Target, an HxlR-type helix-turn-helix domain protein from Actinomycetes: MGLVRDVLARVGDKWTVLVITTLGDGPLRFTALHERIAGVSQRMLSQTLRSLTRDGLITRTAYAEVPPRVEYELTPLGRSLSDTVTHVVRWVQAHQIEIVHNREVFDGAGSAAP

Starting nanobody: QVKLEESGGGLVQAGGSLRLSCAASERSDDIYGTAWFRQAPGAEREFVAVIDEISGNTYYADSVKGRFTISRDNAKVTVYLQMNNLKREDTAVYFCAVALSDIESLEPGEFDYWGQGTQVTVSS

Predicted complex (target, then binder):
């Protein structure tokens, strides 16, 4: 019960979704993720990566190199979640016009009431 | 916010050993890496050693490999620098520093918080 709620909240988290989709094309370093995800702060990205790593949705690999190299990559579990998120995104894209129209009708009615 | 307290510096004869400690006060921020830098008079700060706090991987400057060991306690509160077979050229102020994100370079600018430094003096 608590785990289901936590995962559903994570799917709704903007930064989680953006990290998972950005990693879809393979492993990336922190700096590359930060550059590709517009508007995310360093602190927020770090927190998101740590949370995803804790849940086993991504792996953090620290290579024995100088200078240090650290990469993040989707696990099979993370890729499964990424596929699920993609399906939801596509549903939104397919119904976008209808949803926007419905919002406009609702907001017009709400503006006329008080 | 992280506050850092260094200790363990002092005067030692060449060939001797010292162990530096860097204690971080507990904060809400996660620490991703802890490093030691040193600065001799008239010189720029020089990388000595770093530990990736997540993986435990360690990285060393060539000048100290085999002589210095960076480590941490199990609670991740204190990071140590064990310095063996000390040489006159190791004389410097030693600073500990922490990074709040992954370390992708060994430059001082990579690190977010710094200690005040502790003097190590190696006599002949």
């Amino acid at each position: 019960m608590g785990l289901v709620r936590d995962v559903l909240a994570r799917v709704g988290d903007k930064w989680t979704v953006l990290v998972i989709t950005t990693l879809g094309d393979g492993p990336l370093r922190f700096t590359a993720l930060h550059e590709r995800i517009a508007g995310v702060s360093q602190r927020m990205l770090s927190q998101t990566l740590r949370s995803l790593t804790r849940d086993g949705l991504i792996t953090r690999t620290a290579y024995a190199e100088v200078p240090p190299r650290v990469e993040y990559e989707l696990t099979p579990l993370g890729r499964s979640l990424s596929d699920t998120v993609t399906h939801v995104v596509r549903w939104v894209q397919a119904h976008q016009i209808e949803i926007v129209h419905n919002r406009e009708v609702f907001d017009g009615a709400g503006s006329a009431a008080p | 916010q992280v506050k850092l307290e260094e200790s363990g510096g002092g005067l030692v004869q060449a060939g001797g050993s010292l162990r530096l400690s860097c204690a971080a006060s507990e904060r809400s921020d996660d620490i991703y890496g802890t490093a030691w830098f040193r600065q001799a008079p008239g010189a720029e700060r020089e990388f000595v050693a770093v530990i990736d706090e997540i993986s435990g991987n360690t990285y060393y400057a060539d000048s100290v490999k085999g002589r210095f060991t960076i480590s941490r306690d199990n609670a991740k509160v204190t990071v140590y620098l064990q310095m063996n077979n000390l040489k006159r050229e190791d004389t410097a102020v030693y600073f500990c520093a922490v990074a709040l994100s992954d370390i992708e370079s060994l430059e001082p600018g990579e690190f977010d918080y710094w200690g005040q430094g502790t003097q190590v003096t190696v006599s002949s």

Residues are numbered sequentially along each chain, not by an antibody scheme. The target's site combined helix residues (F30, T31, Q42, R43, S46, Q47, R50), strand residues (R60, A62, V70, Y72) and loop residues (R29, Y63, E65, V66, P67, P68). Its four arginines offered positive charge, while its rings and valines offered nonpolar surface.

The starting binder met each arginine with an acid: D29 and D30 in CDR1 paired with target R43 and R50, D52 in CDR2 and D102 in CDR3 with target R60, and E104 in CDR3 with target R29. All swaps below were in the binder. The structures were predictions, and the binding outcomes were computed from them rather than measured.

## Mutant 1

Note on D29Q/D30E/D52E/S55V: predicted binding went down sharply from the start. No reliable pose emerged, so the new contacts were unknown. D29Q removed the charge facing target R43, while D30E and D52E lengthened the acids paired with target R50 and R60. Salt bridges depend on reach as well as charge, which may have mattered here.

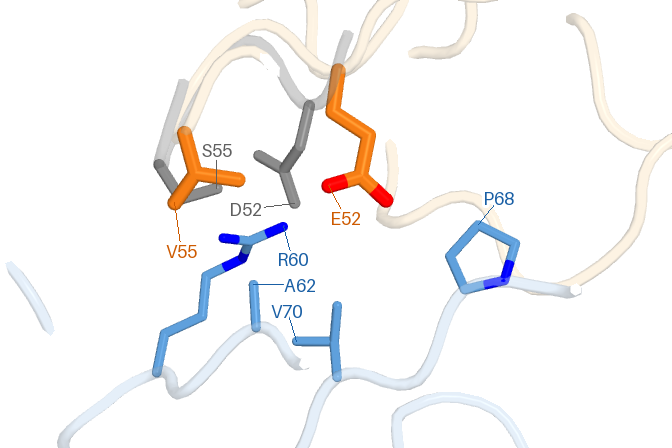
D52E and S55V near target R60 and A62, with old side chains gray, new ones orange and target residues blue. Here and below, any dashes link polar atoms that lie close in one sampled model; a bond that most other predictions lack is treated as absent in the text.

## Mutant 2

The I54L/S55R/Y59R/L106Q mutant showed far poorer predicted binding, and the model could not place it confidently. Binder Y59 had rested on target A64, E65 and P68, and L106 on target P67 and P68. Polar replacements probably suited those prolines badly, and S55R put a positive charge near target R60.

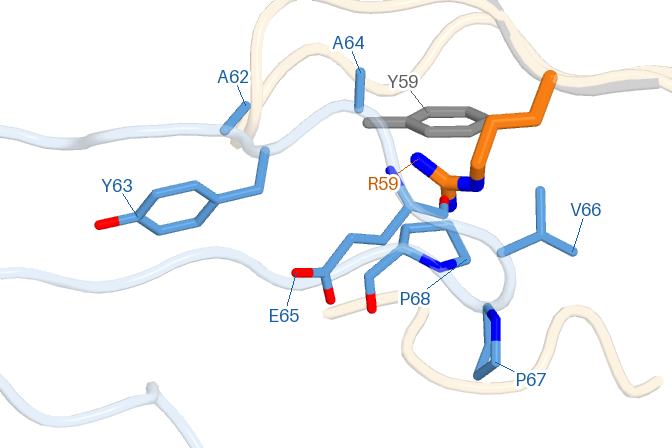
Y59R, laid onto the earlier pose, beside target residues A62 to P68.

## Mutant 3

The L100F/D112N mutant's engagement with the target likely intensified in the model, making it the running best. Both CDR3 residues had only grazed the target. Now binder F100 lay against target R43 and hydrogen-bonded through its backbone to target S46, while N112 hydrogen-bonded to target Q42.

An aromatic ring stacks well against arginine, a plausible contribution, though the swaps were not separated. CDR1 also rearranged: D30 took over the salt bridge to target R43, and the D29 backbone bonded to target R50.

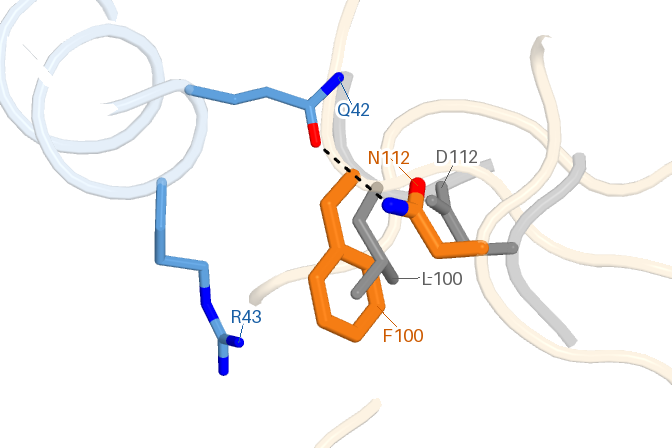
L100F and D112N with target Q42 and R43.

## Mutant 4

Note on D29E/Y32K/Y59D/F100Y: computed binding dropped steeply, leaving no trustworthy pose. Binder Y32 had leaned on target S46 and bonded to its backbone. A lysine there may have been repelled by nearby arginines, and an aspartate at binder position 59 by target E65.

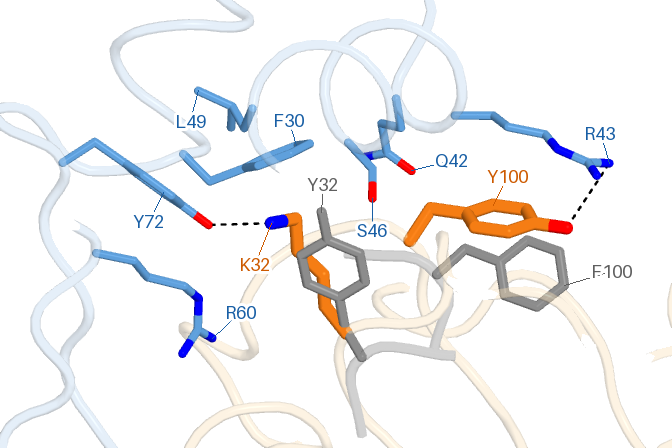
Y32K and F100Y among target Q42, R43, S46 and R60.

## Mutant 5

The D29S/I54P/Y59S/D102G mutant showed much weaker predicted binding and no settled pose. Binder D102 had done three jobs: pairing with target R60, hydrogen-bonding to target Y72, and nestling against target F30, V70 and Y72. Glycine has no side chain for any of them, although the accompanying swaps could also have hurt.

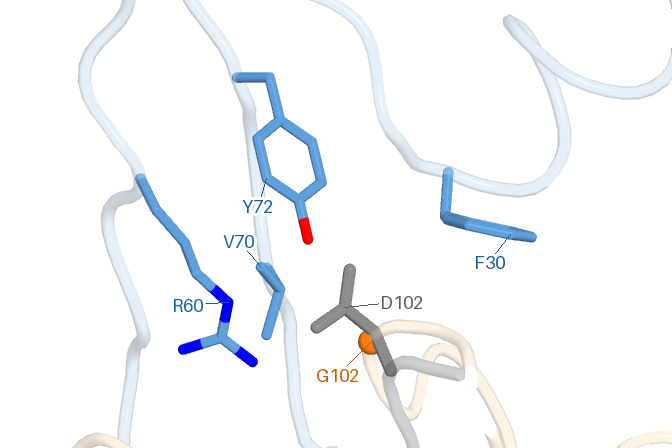
D102G with target F30, R60, V70 and Y72.

## Mutant 6

The S55Y/Y59I/S101T/D102W mutant's modelled engagement likely faded drastically, and its placement was uncertain. Tryptophan offered ample surface for target F30 and Y72 but no charge for target R60, and it may have overfilled the space. S101T also added a branch where the binder met target F30 and Q42.

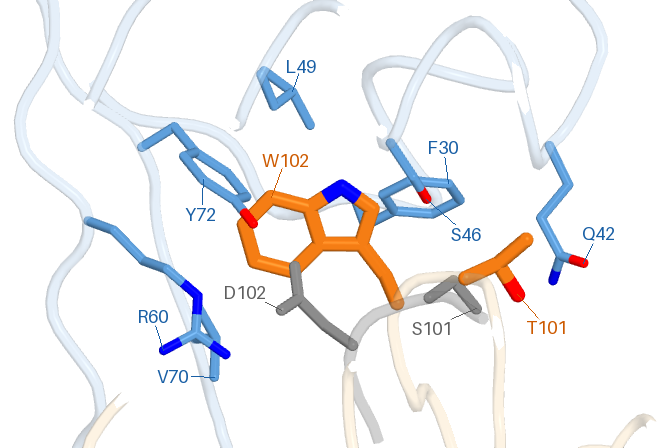
D102W and S101T, laid onto the earlier pose, near target F30, Q42, R60 and Y72.

## Mutant 7

Note on N57Q/F100L/E104S/S105D: predicted binding went down. Binder E104 had touched target R29 and hydrogen-bonded to target T31 and the backbone of F30; serine, apparently too short, made only glancing contact. L100 gave up the packing on target R43, and Q57 traded a bond to the target A62 backbone for contact with A64. Binder D105 found no steady partner.

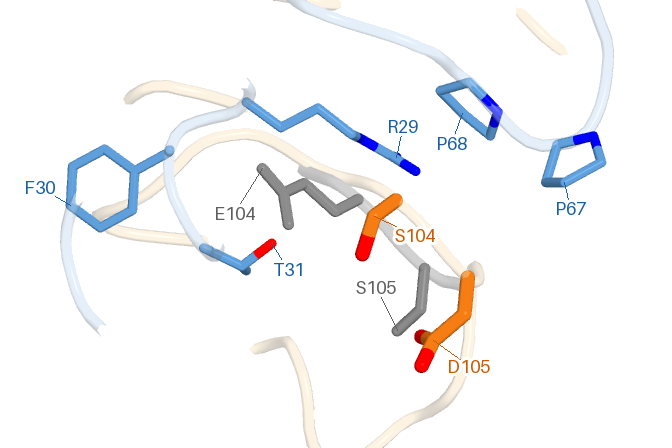
E104S and S105D near target R29, F30, T31 and P67.

## Mutant 8

The S101A/L106V mutant showed poorer computed binding. Binder A101 still sat against target F30 and Q42 but lacked the hydroxyl that had bonded to Q42. The shorter V106 scarcely reached target P68, suggesting that this proline needed a longer nonpolar partner. Binder E104 also stopped packing against target T31.

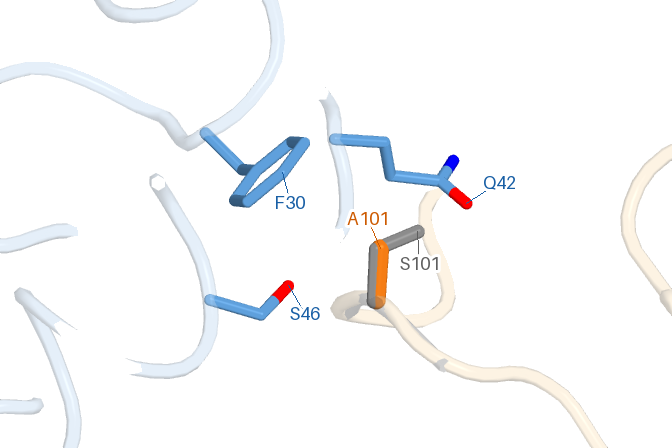
S101A with target F30, Q42 and S46.

## Mutant 9

The S28T/S101P/G109S/N112D mutant's engagement likely faded in the prediction. Binder positions 28 and 109 stayed clear of the target. P101 kept contact with target F30, but both it and D112 let go of target Q42, and the F100 backbone lost its bond to target S46. Proline restricts the backbone, which might explain that neighbouring loss.

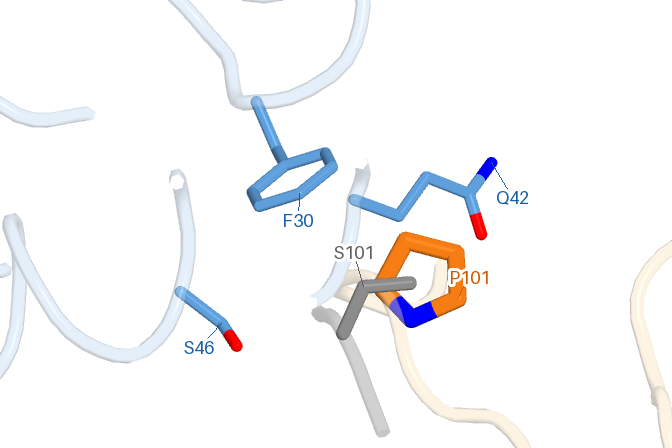
S101P with target F30, Q42 and S46.

## Mutant 10

Note on Y32P/Y59K/D102Y/E104T: predicted binding fell a long way, with no dependable pose. The swaps removed both CDR3 acids, which had held target R60 and Y72 on one side and target R29 and T31 on the other. They also removed two contacting tyrosines, so no single cause could be picked out.

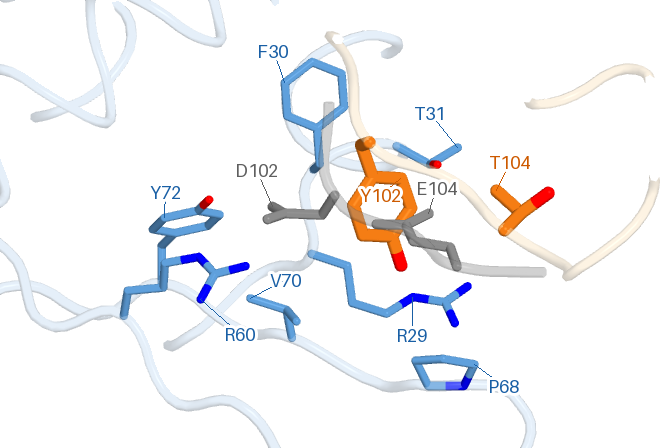
D102Y and E104T, laid onto the earlier pose, near target R29, T31, R60 and Y72.

## Mutant 11

The D30N/D52M/I54W/F100H mutant showed far poorer modelled binding and could not be positioned reliably. Every swap altered an arginine partner: binder D30 and F100 had met target R43, while D52 and I54 had met target R60. Neutralizing two acids at once probably weakened attraction to this positive surface.

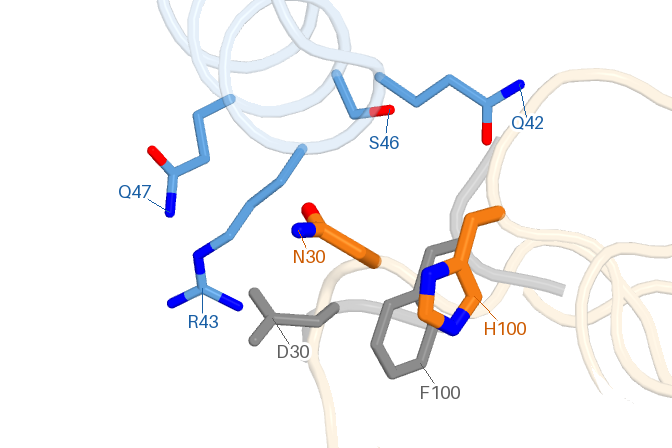
D30N and F100H with target Q42, R43, S46 and Q47.

## Mutant 12

The D29S/S101Y mutant's computed engagement likely weakened. Binder S29 kept the bond to target R50, which ran through the backbone and needed no particular side chain. Y101 still touched target F30 and Q42, but the hydrogen bonds from binder positions 101 and 112 to Q42 both disappeared. The large ring may have crowded that spot.

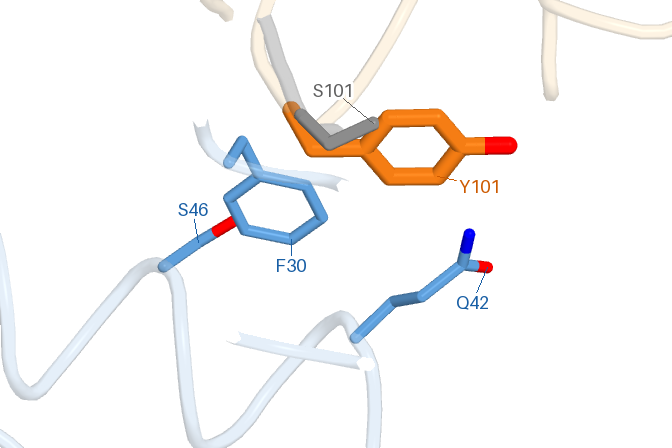
S101Y with target F30, Q42 and S46.

## Mutant 13

Note on G33W/F100L/S101A/N112D: predicted binding stayed about level, and the running best was kept. In CDR1, W33 reached target P68 and V70, where glycine had made no steady contact. Binder D112 still bonded to target Q42, but L100 no longer packed on target R43, A101 lost its Q42 hydrogen bond, and a few other packing contacts lapsed. Gains and losses seemed to cancel.

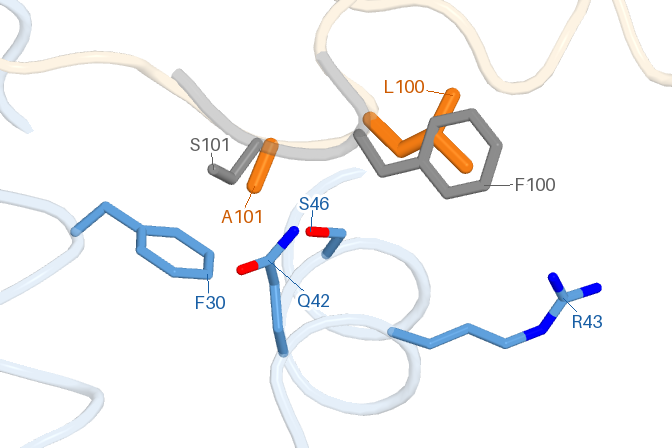
S101A and F100L with target F30, Q42, R43 and S46.

## Mutant 14

The D30K/I54D/S55D/N57E mutant showed much poorer predicted binding, without a credible pose. D30K turned the salt bridge with target R43 into a likely repulsion. Three new acids clustered around binder D52, replacing, among others, the isoleucine that had lain against target R60. Extra negative charge apparently could not compensate.

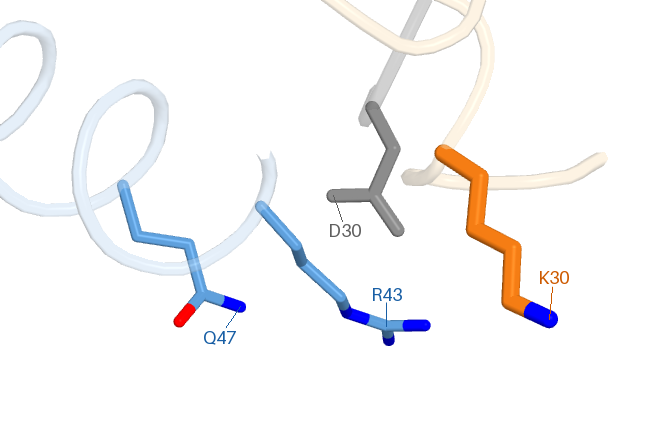
D30K with target R43 and Q47.

## Mutant 15

The S55F/S105G mutant's engagement likely faded severely, and the model offered no firm pose. The old contacts did not explain this: binder S55 had only brushed target R60 and A62, and S105 target P67. Phenylalanine may have been too bulky, or glycine may have loosened CDR3.

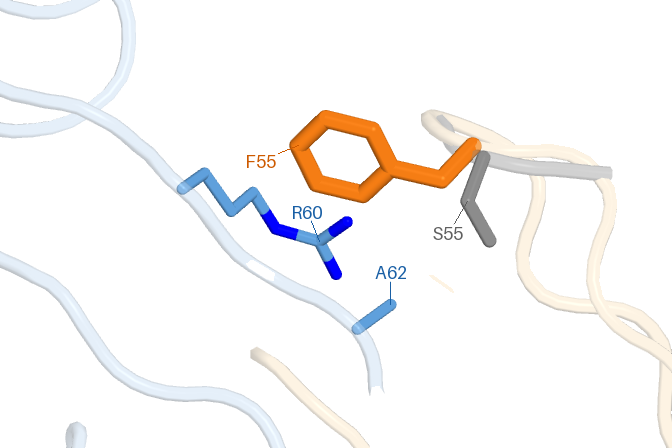
S55F, laid onto the earlier pose, with target R60 and A62.

## Mutant 16

Note on D30S/Y32V/G33W/Y59L: predicted binding went up, and this became the running best. Binder W33 again covered target P68 and V70. L59 gave up tyrosine's bond to the target Y63 backbone but spread across target A64, E65, V66 and P68.

Meanwhile binder S30 lost the salt bridge to target R43, V32 made only light contact, and S101 left target Q42. Better coverage of the proline-rich loop plausibly outweighed those losses.

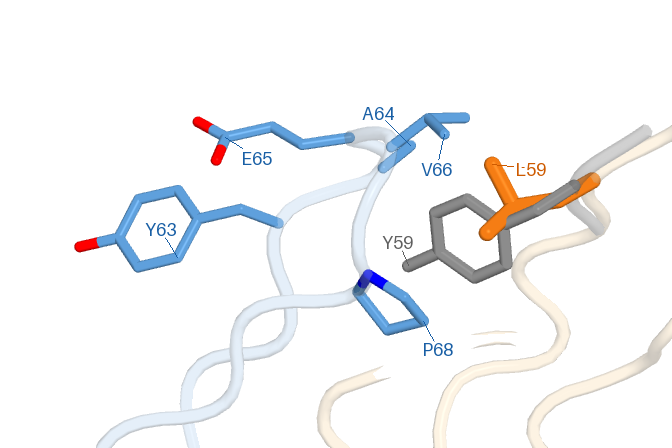
Y59L with target Y63, A64, E65, V66 and P68.

## Mutant 17

The D29A/L59F/S101P/S105G mutant showed poorer computed binding. All four positions kept their contacts, including binder F59 along the target loop, so these explained little. The one loss was binder F100's packing on target R43, perhaps through the neighbouring proline. S105G appeared here with an intact pose, casting more suspicion on S55F in mutant 15.

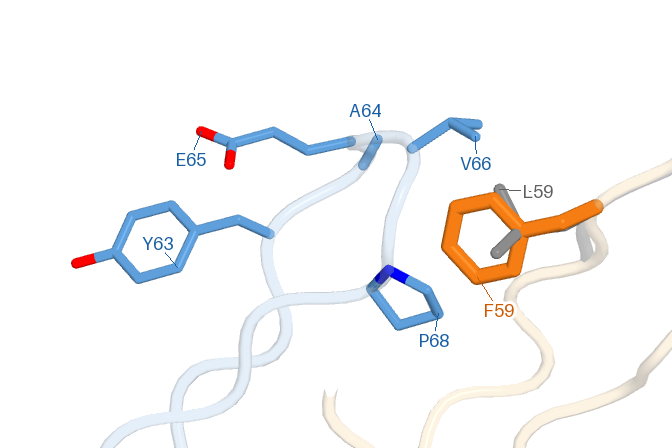
L59F with target Y63, A64, E65, V66 and P68.

## Mutant 18

The E53L/A99G/S101A/L106F mutant's modelled engagement likely intensified, and it took over as the running best. Binder F106 touched target V66 as well as P68, a wider reach than leucine's, while A101 kept contact with target F30. Neither L53 nor G99 touched the target steadily, so any effect was presumably indirect.

Elsewhere, binder S30 gained hydrogen bonds to target S46 and Q47, and F100 reached target Q42. Binder L59 withdrew from target E65 and V66, and E104 lost its bond to the target T31 backbone.

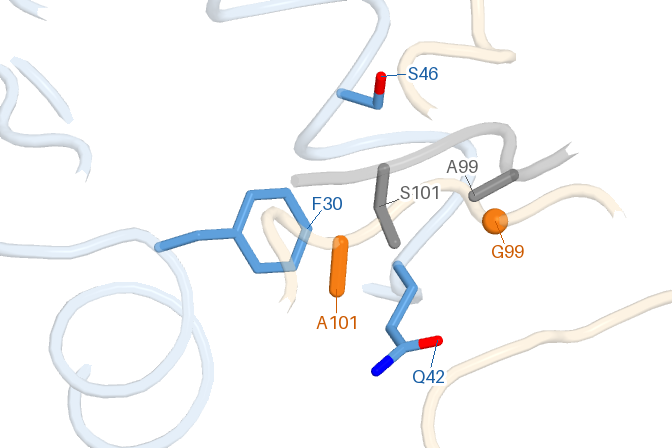
S101A and A99G with target F30, Q42 and S46.

## Mutant 19

Note on V32I/D52Y/N112Q/Y113R: predicted binding went down heavily, and no convincing pose remained. D52Y removed a salt bridge to target R60, N112Q lengthened the partner of target Q42, and Y113R placed a positive charge near target R43. Any of these could have contributed.

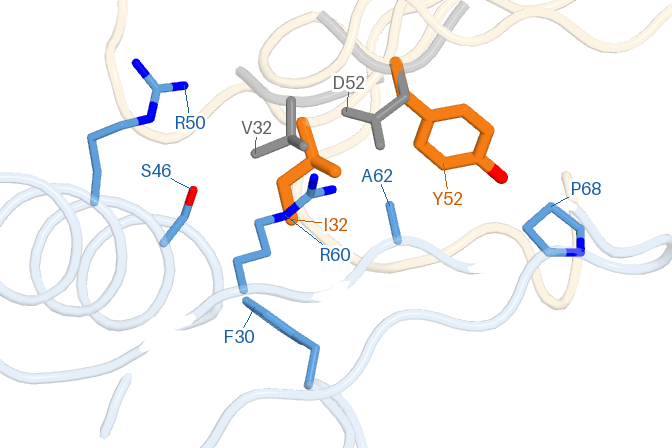
D52Y and V32I, laid onto the earlier pose, near target S46, R50, R60 and A62.

## What the predictions favored

The best design overall was mutant 18: QVKLEESGGGLVQAGGSLRLSCAASERSDSIVWTAWFRQAPGAEREFVAVIDLISGNTLYADSVKGRFTISRDNAKVTVYLQMNNLKREDTAVYFCAVGFADIESFEPGEFNYWGQGTQVTVSS

It carried L100F/D112N, D30S/Y32V/G33W/Y59L and E53L/A99G/S101A/L106F. Its interface was confidently modelled, and its predicted binding far exceeded the start's.

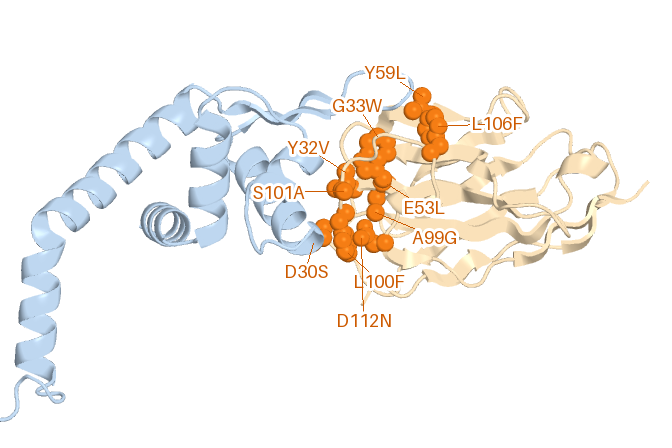
The final complex, with the target pale blue, the binder pale orange and side chains changed from the start as orange spheres.

Because swaps always came in groups, each position's preference remained an inference. The predictions favored keeping three binder acids: D52 and D102 for target R60, with D102 also bonding to target Y72, and E104 for target R29 and T31. The CDR1 salt bridges proved dispensable, with S30 and backbone groups supplying hydrogen bonds along the target helix.

Around the acids, they favored nonpolar side chains: binder W33, L59, I103 and F106 around target P68, I54 against target R60, and an aromatic F100 against target Q42 and R43. Binder position 101 suited a small serine or alanine beside target F30, while N57 and N112 supplied hydrogen bonds to the target A62 backbone and Q42.

They argued against replacing the three acids, adding positive charge near the target's arginines, putting charged residues at binder position 59 or proline or tyrosine at 101, shortening the side chain at 106, and enlarging S55.